Binding a strand and its neighbouring helix on a UspA domain protein

An exposed β-strand poses a double chemical problem: its backbone needs hydrogen-bond partners in the right geometry, while the side chains around it need a surface of matching shape and polarity. The site on this target, a UspA domain protein from Methanomicrobiaceae, combined such a strand with a helix bearing both nonpolar and charged residues.

Target sequence: MYSKILVAIDGSKPSLKALERAIEIGKCWKSEIHAVYAVNPGIYGTTVVDPAIGVSDPGSERIFNMLQEESKKIIEDAKSFTGDQGYYVKYHEKLGDARNVILDTAKDLGVDLIVLGSTGKGMAKRLVLGSVSSSVVFHSPVSTLVVRDLGEKKQKSN

Starting minibinder, 63 residues: SYEIVLDADAGKPEESARRARRTVEENLRKVDTEEQKRKLREALYIFLFAIKKGGDYFLREVA

Predicted starting complex, target first:
Amino acid sequence: MYSKILVAIDGSKPSLKALERAIEIGKCWKSEIHAVYAVNPGIYGTTVVDPAIGVSDPGSERIFNMLQEESKKIIEDAKSFTGDQGYYVKYHEKLGDARNVILDTAKDLGVDLIVLGSTGKGMAKRLVLGSVSSSVVFHSPVSTLVVRDLGEKKQKSN
Amino acid sequence: SYEIVLDADAGKPEESARRARRTVEENLRKVDTEEQKRKLREALYIFLFAIKKGGDYFLREVA
Repeated sequence: MYSKILVAIDGSKPSLKALERAIEIGKCWKSEIHAVYAVNPGIYGTTVVDPAIGVSDPGSERIFNMLQEESKKIIEDAKSFTGDQGYYVKYHEKLGDARNVILDTAKDLGVDLIVLGSTGKGMAKRLVLGSVSSSVVFHSPVSTLVVRDLGEKKQKSN
Repeated sequence: SYEIVLDADAGKPEESARRARRTVEENLRKVDTEEQKRKLREALYIFLFAIKKGGDYFLREVA
């Protein structure tokens, strides 16, 4: 029985689809659902995140504030997308590279399942996996489900 | 340790389900512990559940 499920979200449609599926799965086993968003300064043209402190605030508190506002909106949109249709999701916001954030959060929470979307923000969709999904799948010590949205092929009716 | 991969083709959900069942059944005969068997059965169950919801899926199970 899966007791704890981690979903990686990034504001993209595939990540919201992954969250939807994770909730549906979690309802079957009354699992805890955890969603994590990685706050990565590198997506705003600063290509370096200092591994020692993650933020270092290398050039701008303005960039950090923009990342926090984006994170807040992404989490709020995910909450709105899933609603409160009788199932609780705990949201986590963590600074760092998405690949490391997902794996570290999974370890820290002791999750049984990681759920990912196949076309995360900023990644070109491939027939199989994007770079974040591929890295997480290869390094995960637990079951990993990737929800593949083949672009606008859209899901069949549920 | 072991590793299996289950993959669902968008156009053939029933065939994907049959392949997933076959893959898991074959691996259930190869693993030694009840924990590994339980993990394989649970992975199959969530994969089949996901297929019924529609879409494409990739599942990697390790132990």

Nothing was measured at the bench; all structures and outcomes were computed. The binder set its second strand along the target's strand and its second helix against the target's helix and N-terminus. Every substitution was in the binder, and each variant was compared with the baseline, the best design up to that point.

1. F49A removed a ring on the second helix that rested against target E24, I25 and C28. The prediction: a worse binder. No reliable bound arrangement emerged, probably because a methyl group could not cover the helical surface that the ring had buried.

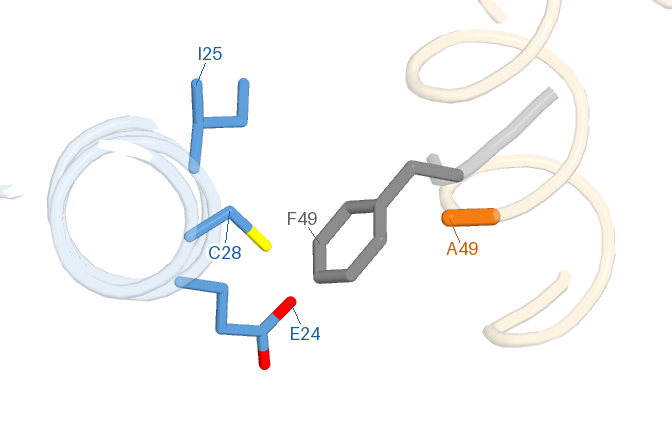
F49A beside target E24, I25 and C28, with the old side chain gray, the new one orange and target residues blue. The close-ups each come from a single predicted structure, whose polar contacts are dashed; only those that persist from model to model count as bonds in the text.

2. F58P replaced a second-strand residue that touched target V137 and V146 and shared a backbone hydrogen bond with V146. The change seemed to hurt predicted binding, and the binder's placement became uncertain. Proline lacks an amide hydrogen and restricts the backbone, so it likely disrupted strand pairing.

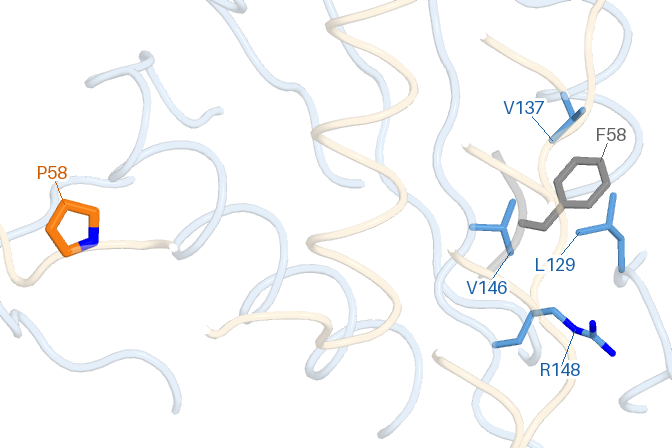
F58P laid onto the baseline pose, near target V137 and V146.

3. Y57W enlarged a second-strand ring that contacted target R21, L145 and V147 and hydrogen-bonded to R21. Following this substitution, the modelled complex showed impaired binding. New contacts could not be assigned; the indole may have fitted poorly where tyrosine offered a smaller ring and a hydroxyl.

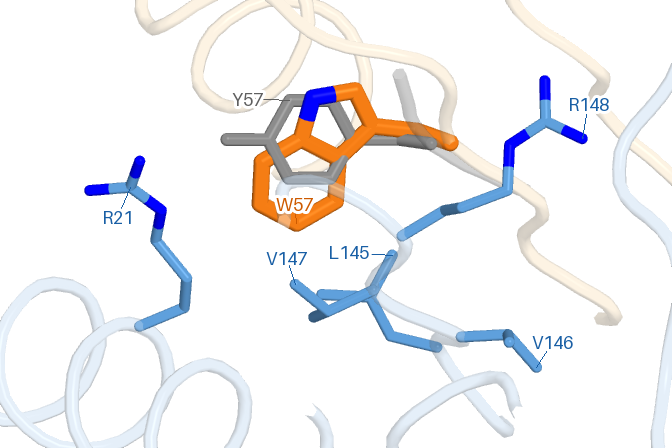
Y57W with target R21, L145 and V147.

4. A8E put a charge on the first strand, where alanine had no lasting target contact. The variant was predicted to be affinity-lowering. It gave no dependable complex, and the contacts did not explain the loss.

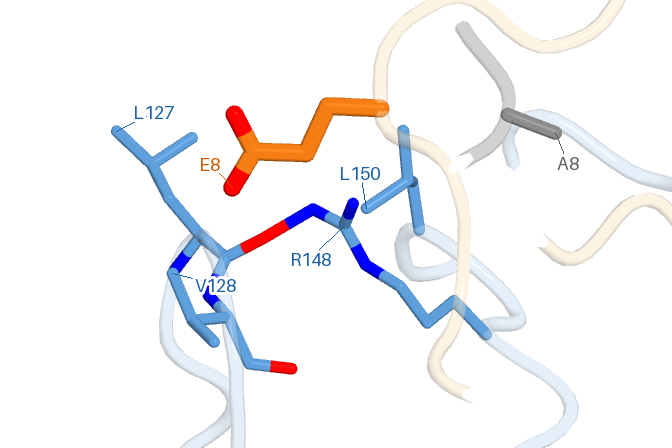
A8E superimposed on the baseline pose, near target L127 and R148.

5. D56H altered a second-strand residue that paired with the backbone of target R148 and lay against R148 and L150. Given this substitution, the binder was expected to bind worse. Its position was unresolved; perhaps the bulkier imidazole was hard to accommodate at this end of the strand.

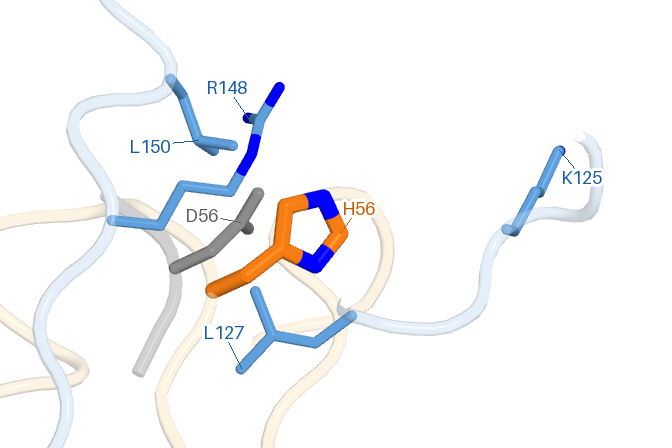
D56H beside target R148 and L150.

6. F47Y added a hydroxyl to a second-helix ring with no consistent target contact. The computed result: a worse binder. No trustworthy pose was available to explain it, though the hydroxyl could have disturbed the binder's own packing.

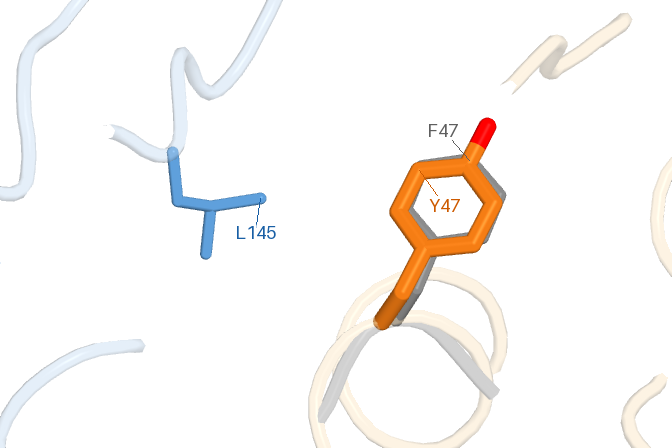
F47Y laid onto the baseline pose, with target L145.

7. D56N neutralized the aspartate lying against target R148 and L150. The change seemed to do essentially nothing to predicted binding, and aspartate was retained. Asparagine kept the backbone bond and packing with R148, though not the L150 contact. Set beside histidine, this suggested that size mattered more than charge.

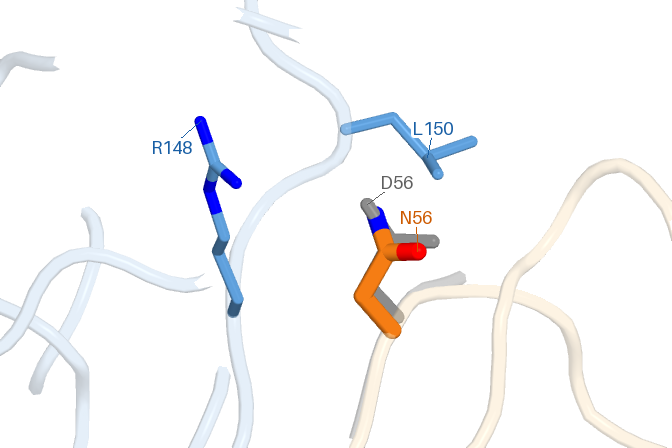
D56N with target R148 and L150.

8. D7I placed a branched, nonpolar side chain on the first strand, where aspartate only grazed target R148. Afterwards, the modelled complex showed impaired binding. The binder could not be placed reliably, and so faint an original contact offered no clear explanation.

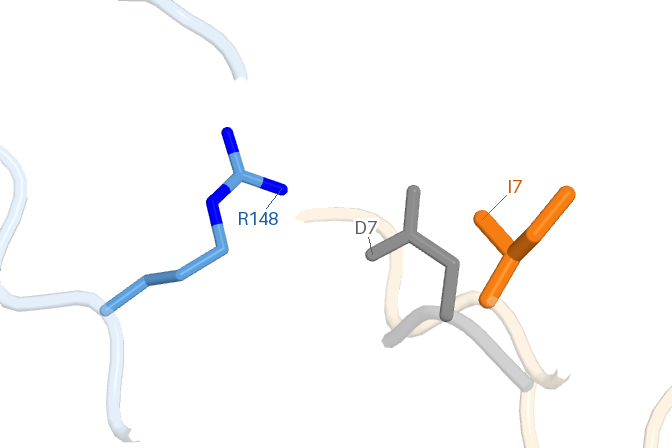
D7I superimposed on the baseline pose, near target R148.

9. I46L moved a methyl branch in a second-helix residue nestled against target Y2, W29 and L113. The variant was predicted to be strongly affinity-enhancing and became the baseline. Leucine kept those partners and also reached target I25, while binder F49 gained packing against target W29 and binder Y45 largely lost it. Since the two side chains are isomers, shape was the likely cause; leucine also suits a helix better than β-branched isoleucine.

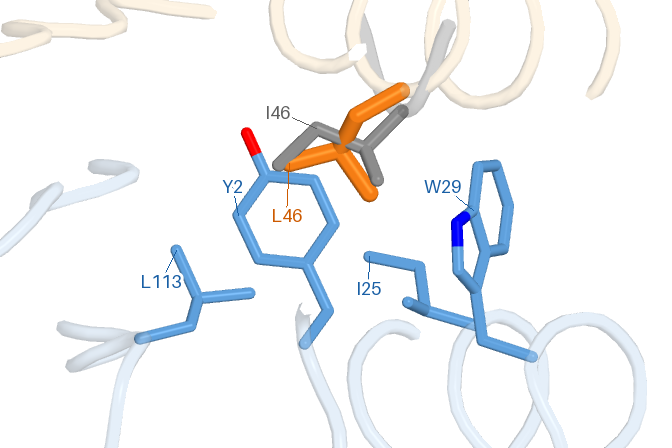
I46L among target Y2, I25, W29 and L113.

10. D7A, Y45E and F58Y came together. D7 had brushed target R126, Y45 had brushed target W29, and F58 had leaned on target V137 and V146. With these substitutions the binder was expected to bind better, and all were carried forward. A7 made no steady contact, and E45 still only skimmed W29. Y58 kept the backbone bond to V146 but packed against target L127, as binder D56 now did too. Covering L127 may have helped, but no single substitution could be credited.

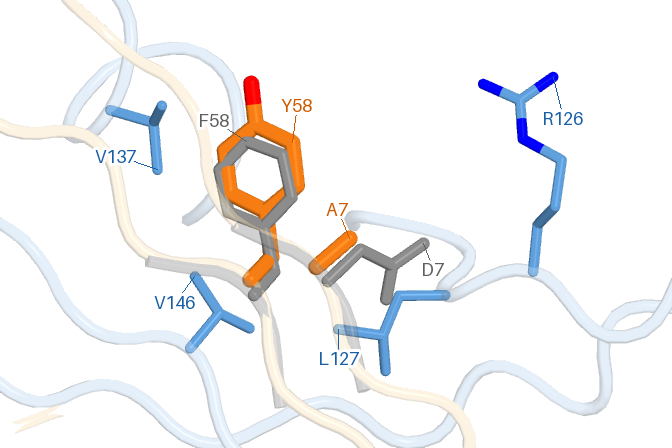
F58Y and D7A with target R126, L127, V137 and V146.

11. D9H, L46S and R60I were combined. Loop residue D9 had grazed target K125, and L46 had sat among target Y2, I25, W29 and L113. R60, on the second strand, had touched target V137 and hydrogen-bonded to the backbones of V137, S140 and T144. The prediction: a far worse binder, with no credible pose. A small, polar serine in the hydrophobic patch was a plausible cause, although the effects were not separated.

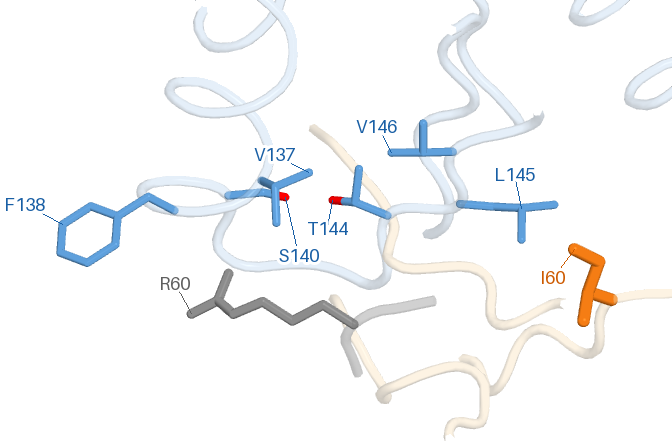
R60I laid onto the baseline pose, near target V137, S140 and T144.

12. A10Y enlarged a loop residue that scarcely reached target L150. The change seemed to hurt computed binding. Tyrosine settled against L150 and binder Y58 gained packing with target V146, but binder D56 lost target L127. The added contacts may not have repaid that rearrangement.

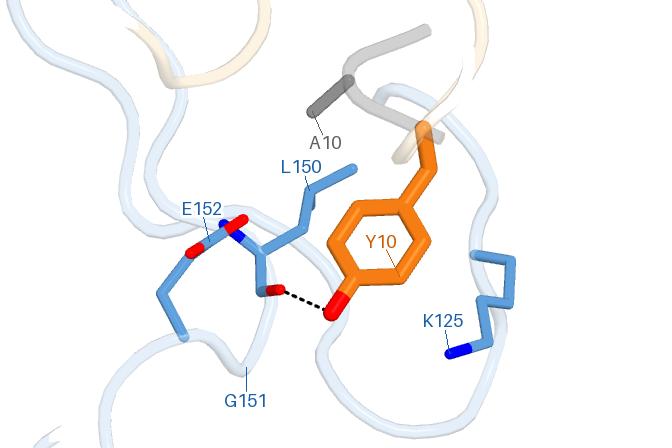
A10Y near target K125 and L150.

13. Y57A removed the ring that lay against target R21, L145 and V147 and hydrogen-bonded to R21. Following the substitution, the complex showed weaker predicted binding. Alanine made only glancing contacts. Binder L46 and A50 picked up target L145, and A50 replaced binder G54 as a backbone partner of R21, while binder K53 lost target E24. These adjustments apparently could not replace the tyrosine.

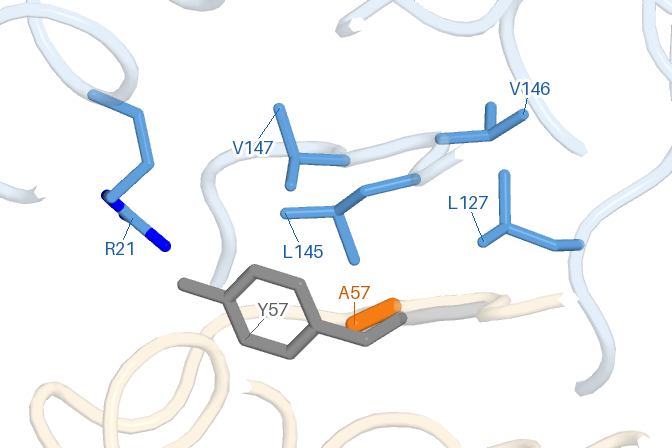
Y57A with target R21, L145 and V147.

14. E61V replaced a second-strand glutamate that hydrogen-bonded to target S143. The variant was predicted to be affinity-enhancing and became the baseline. Valine hardly touched S143, but binder Y58 gained packing against target V146, and binder V62 against target P141. Valine's preference for β-structure may have steadied the strand enough to outweigh the lost bond.

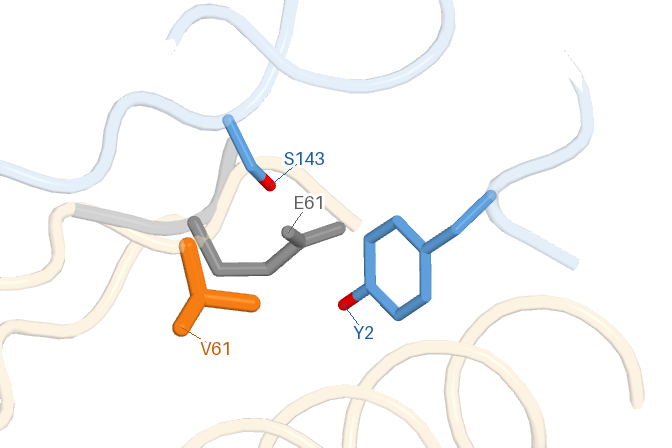
E61V with target Y2 and S143.

15. D56Q, Y57F and L59Q all changed the second strand. D56 had touched target L127 and formed a backbone bond and salt bridge with target R148. Y57 had bonded to target R21 and covered target L145 and V147, and L59 had also touched L145. Given this set, the binder was expected to bind far worse. Most packing survived, but Q56 exchanged the salt bridge for a hydrogen bond, F57 touched R21 without bonding to it, and Q59 laid a polar amide against L145. Binder K53 also lost target E24. Any of these could have contributed.

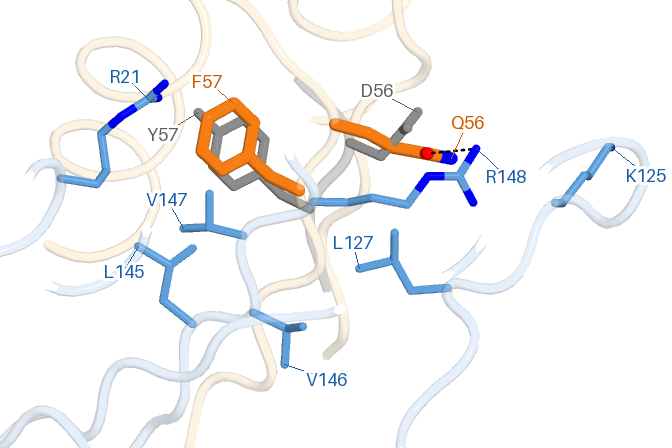
D56Q and Y57F with target R21, L127, L145 and R148.

16. R60N shortened the residue that touched target V137 and hydrogen-bonded to the backbones of V137, S140 and T144. The prediction: no appreciable change in binding, so arginine stayed. Asparagine kept the V137 packing and the T144 backbone pairing, and binder Y58 gained contact with V137. The bonds to V137 and S140 therefore appeared dispensable or compensated.

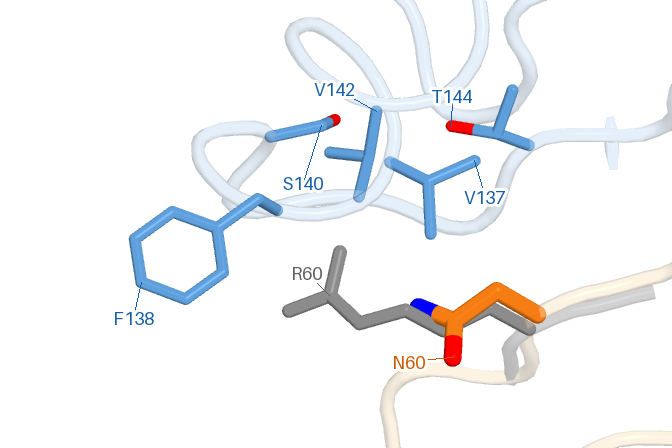
R60N beside target V137, S140 and T144.

The best design was variant 14, which carried D7A, Y45E, I46L, F58Y and E61V. Its interface was confidently modelled, and it was predicted to bind far better than the start.

Final sequence: SYEIVLAADAGKPEESARRARRTVEENLRKVDTEEQKRKLREALELFLFAIKKGGDYYLRVVA

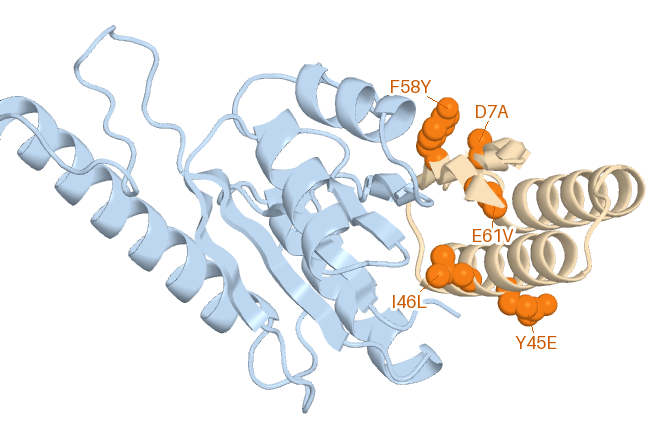
The final complex, with the target pale blue, the binder pale orange and side chains that differ from the start as orange spheres.

On the binder's helix, the predictions favored closely fitted hydrophobic side chains: leucine at 46 against target Y2, I25 and W29, and phenylalanine at 49 across target E24, I25, C28 and W29. On the strand, they favored backbone pairing from binder positions 56, 58 and 60 to target R148, V146 and T144. Position 57 did best with tyrosine, which both covered nonpolar residues and bonded to target R21. Position 56 suited a compact aspartate or asparagine, 58 an aromatic ring, 60 either arginine or asparagine, and 61 valine over glutamate. Leucine at 59 covered target L145, though it was never varied alone.

The predictions disfavored proline in the paired strand, alanine at 49 or 57, tryptophan at 57 and histidine at 56. Polar residues at 46 and 59 were suspect, but appeared only in combinations. Even positions with little target contact called for care, since D7I, A8E, A10Y and F47Y each lowered predicted binding.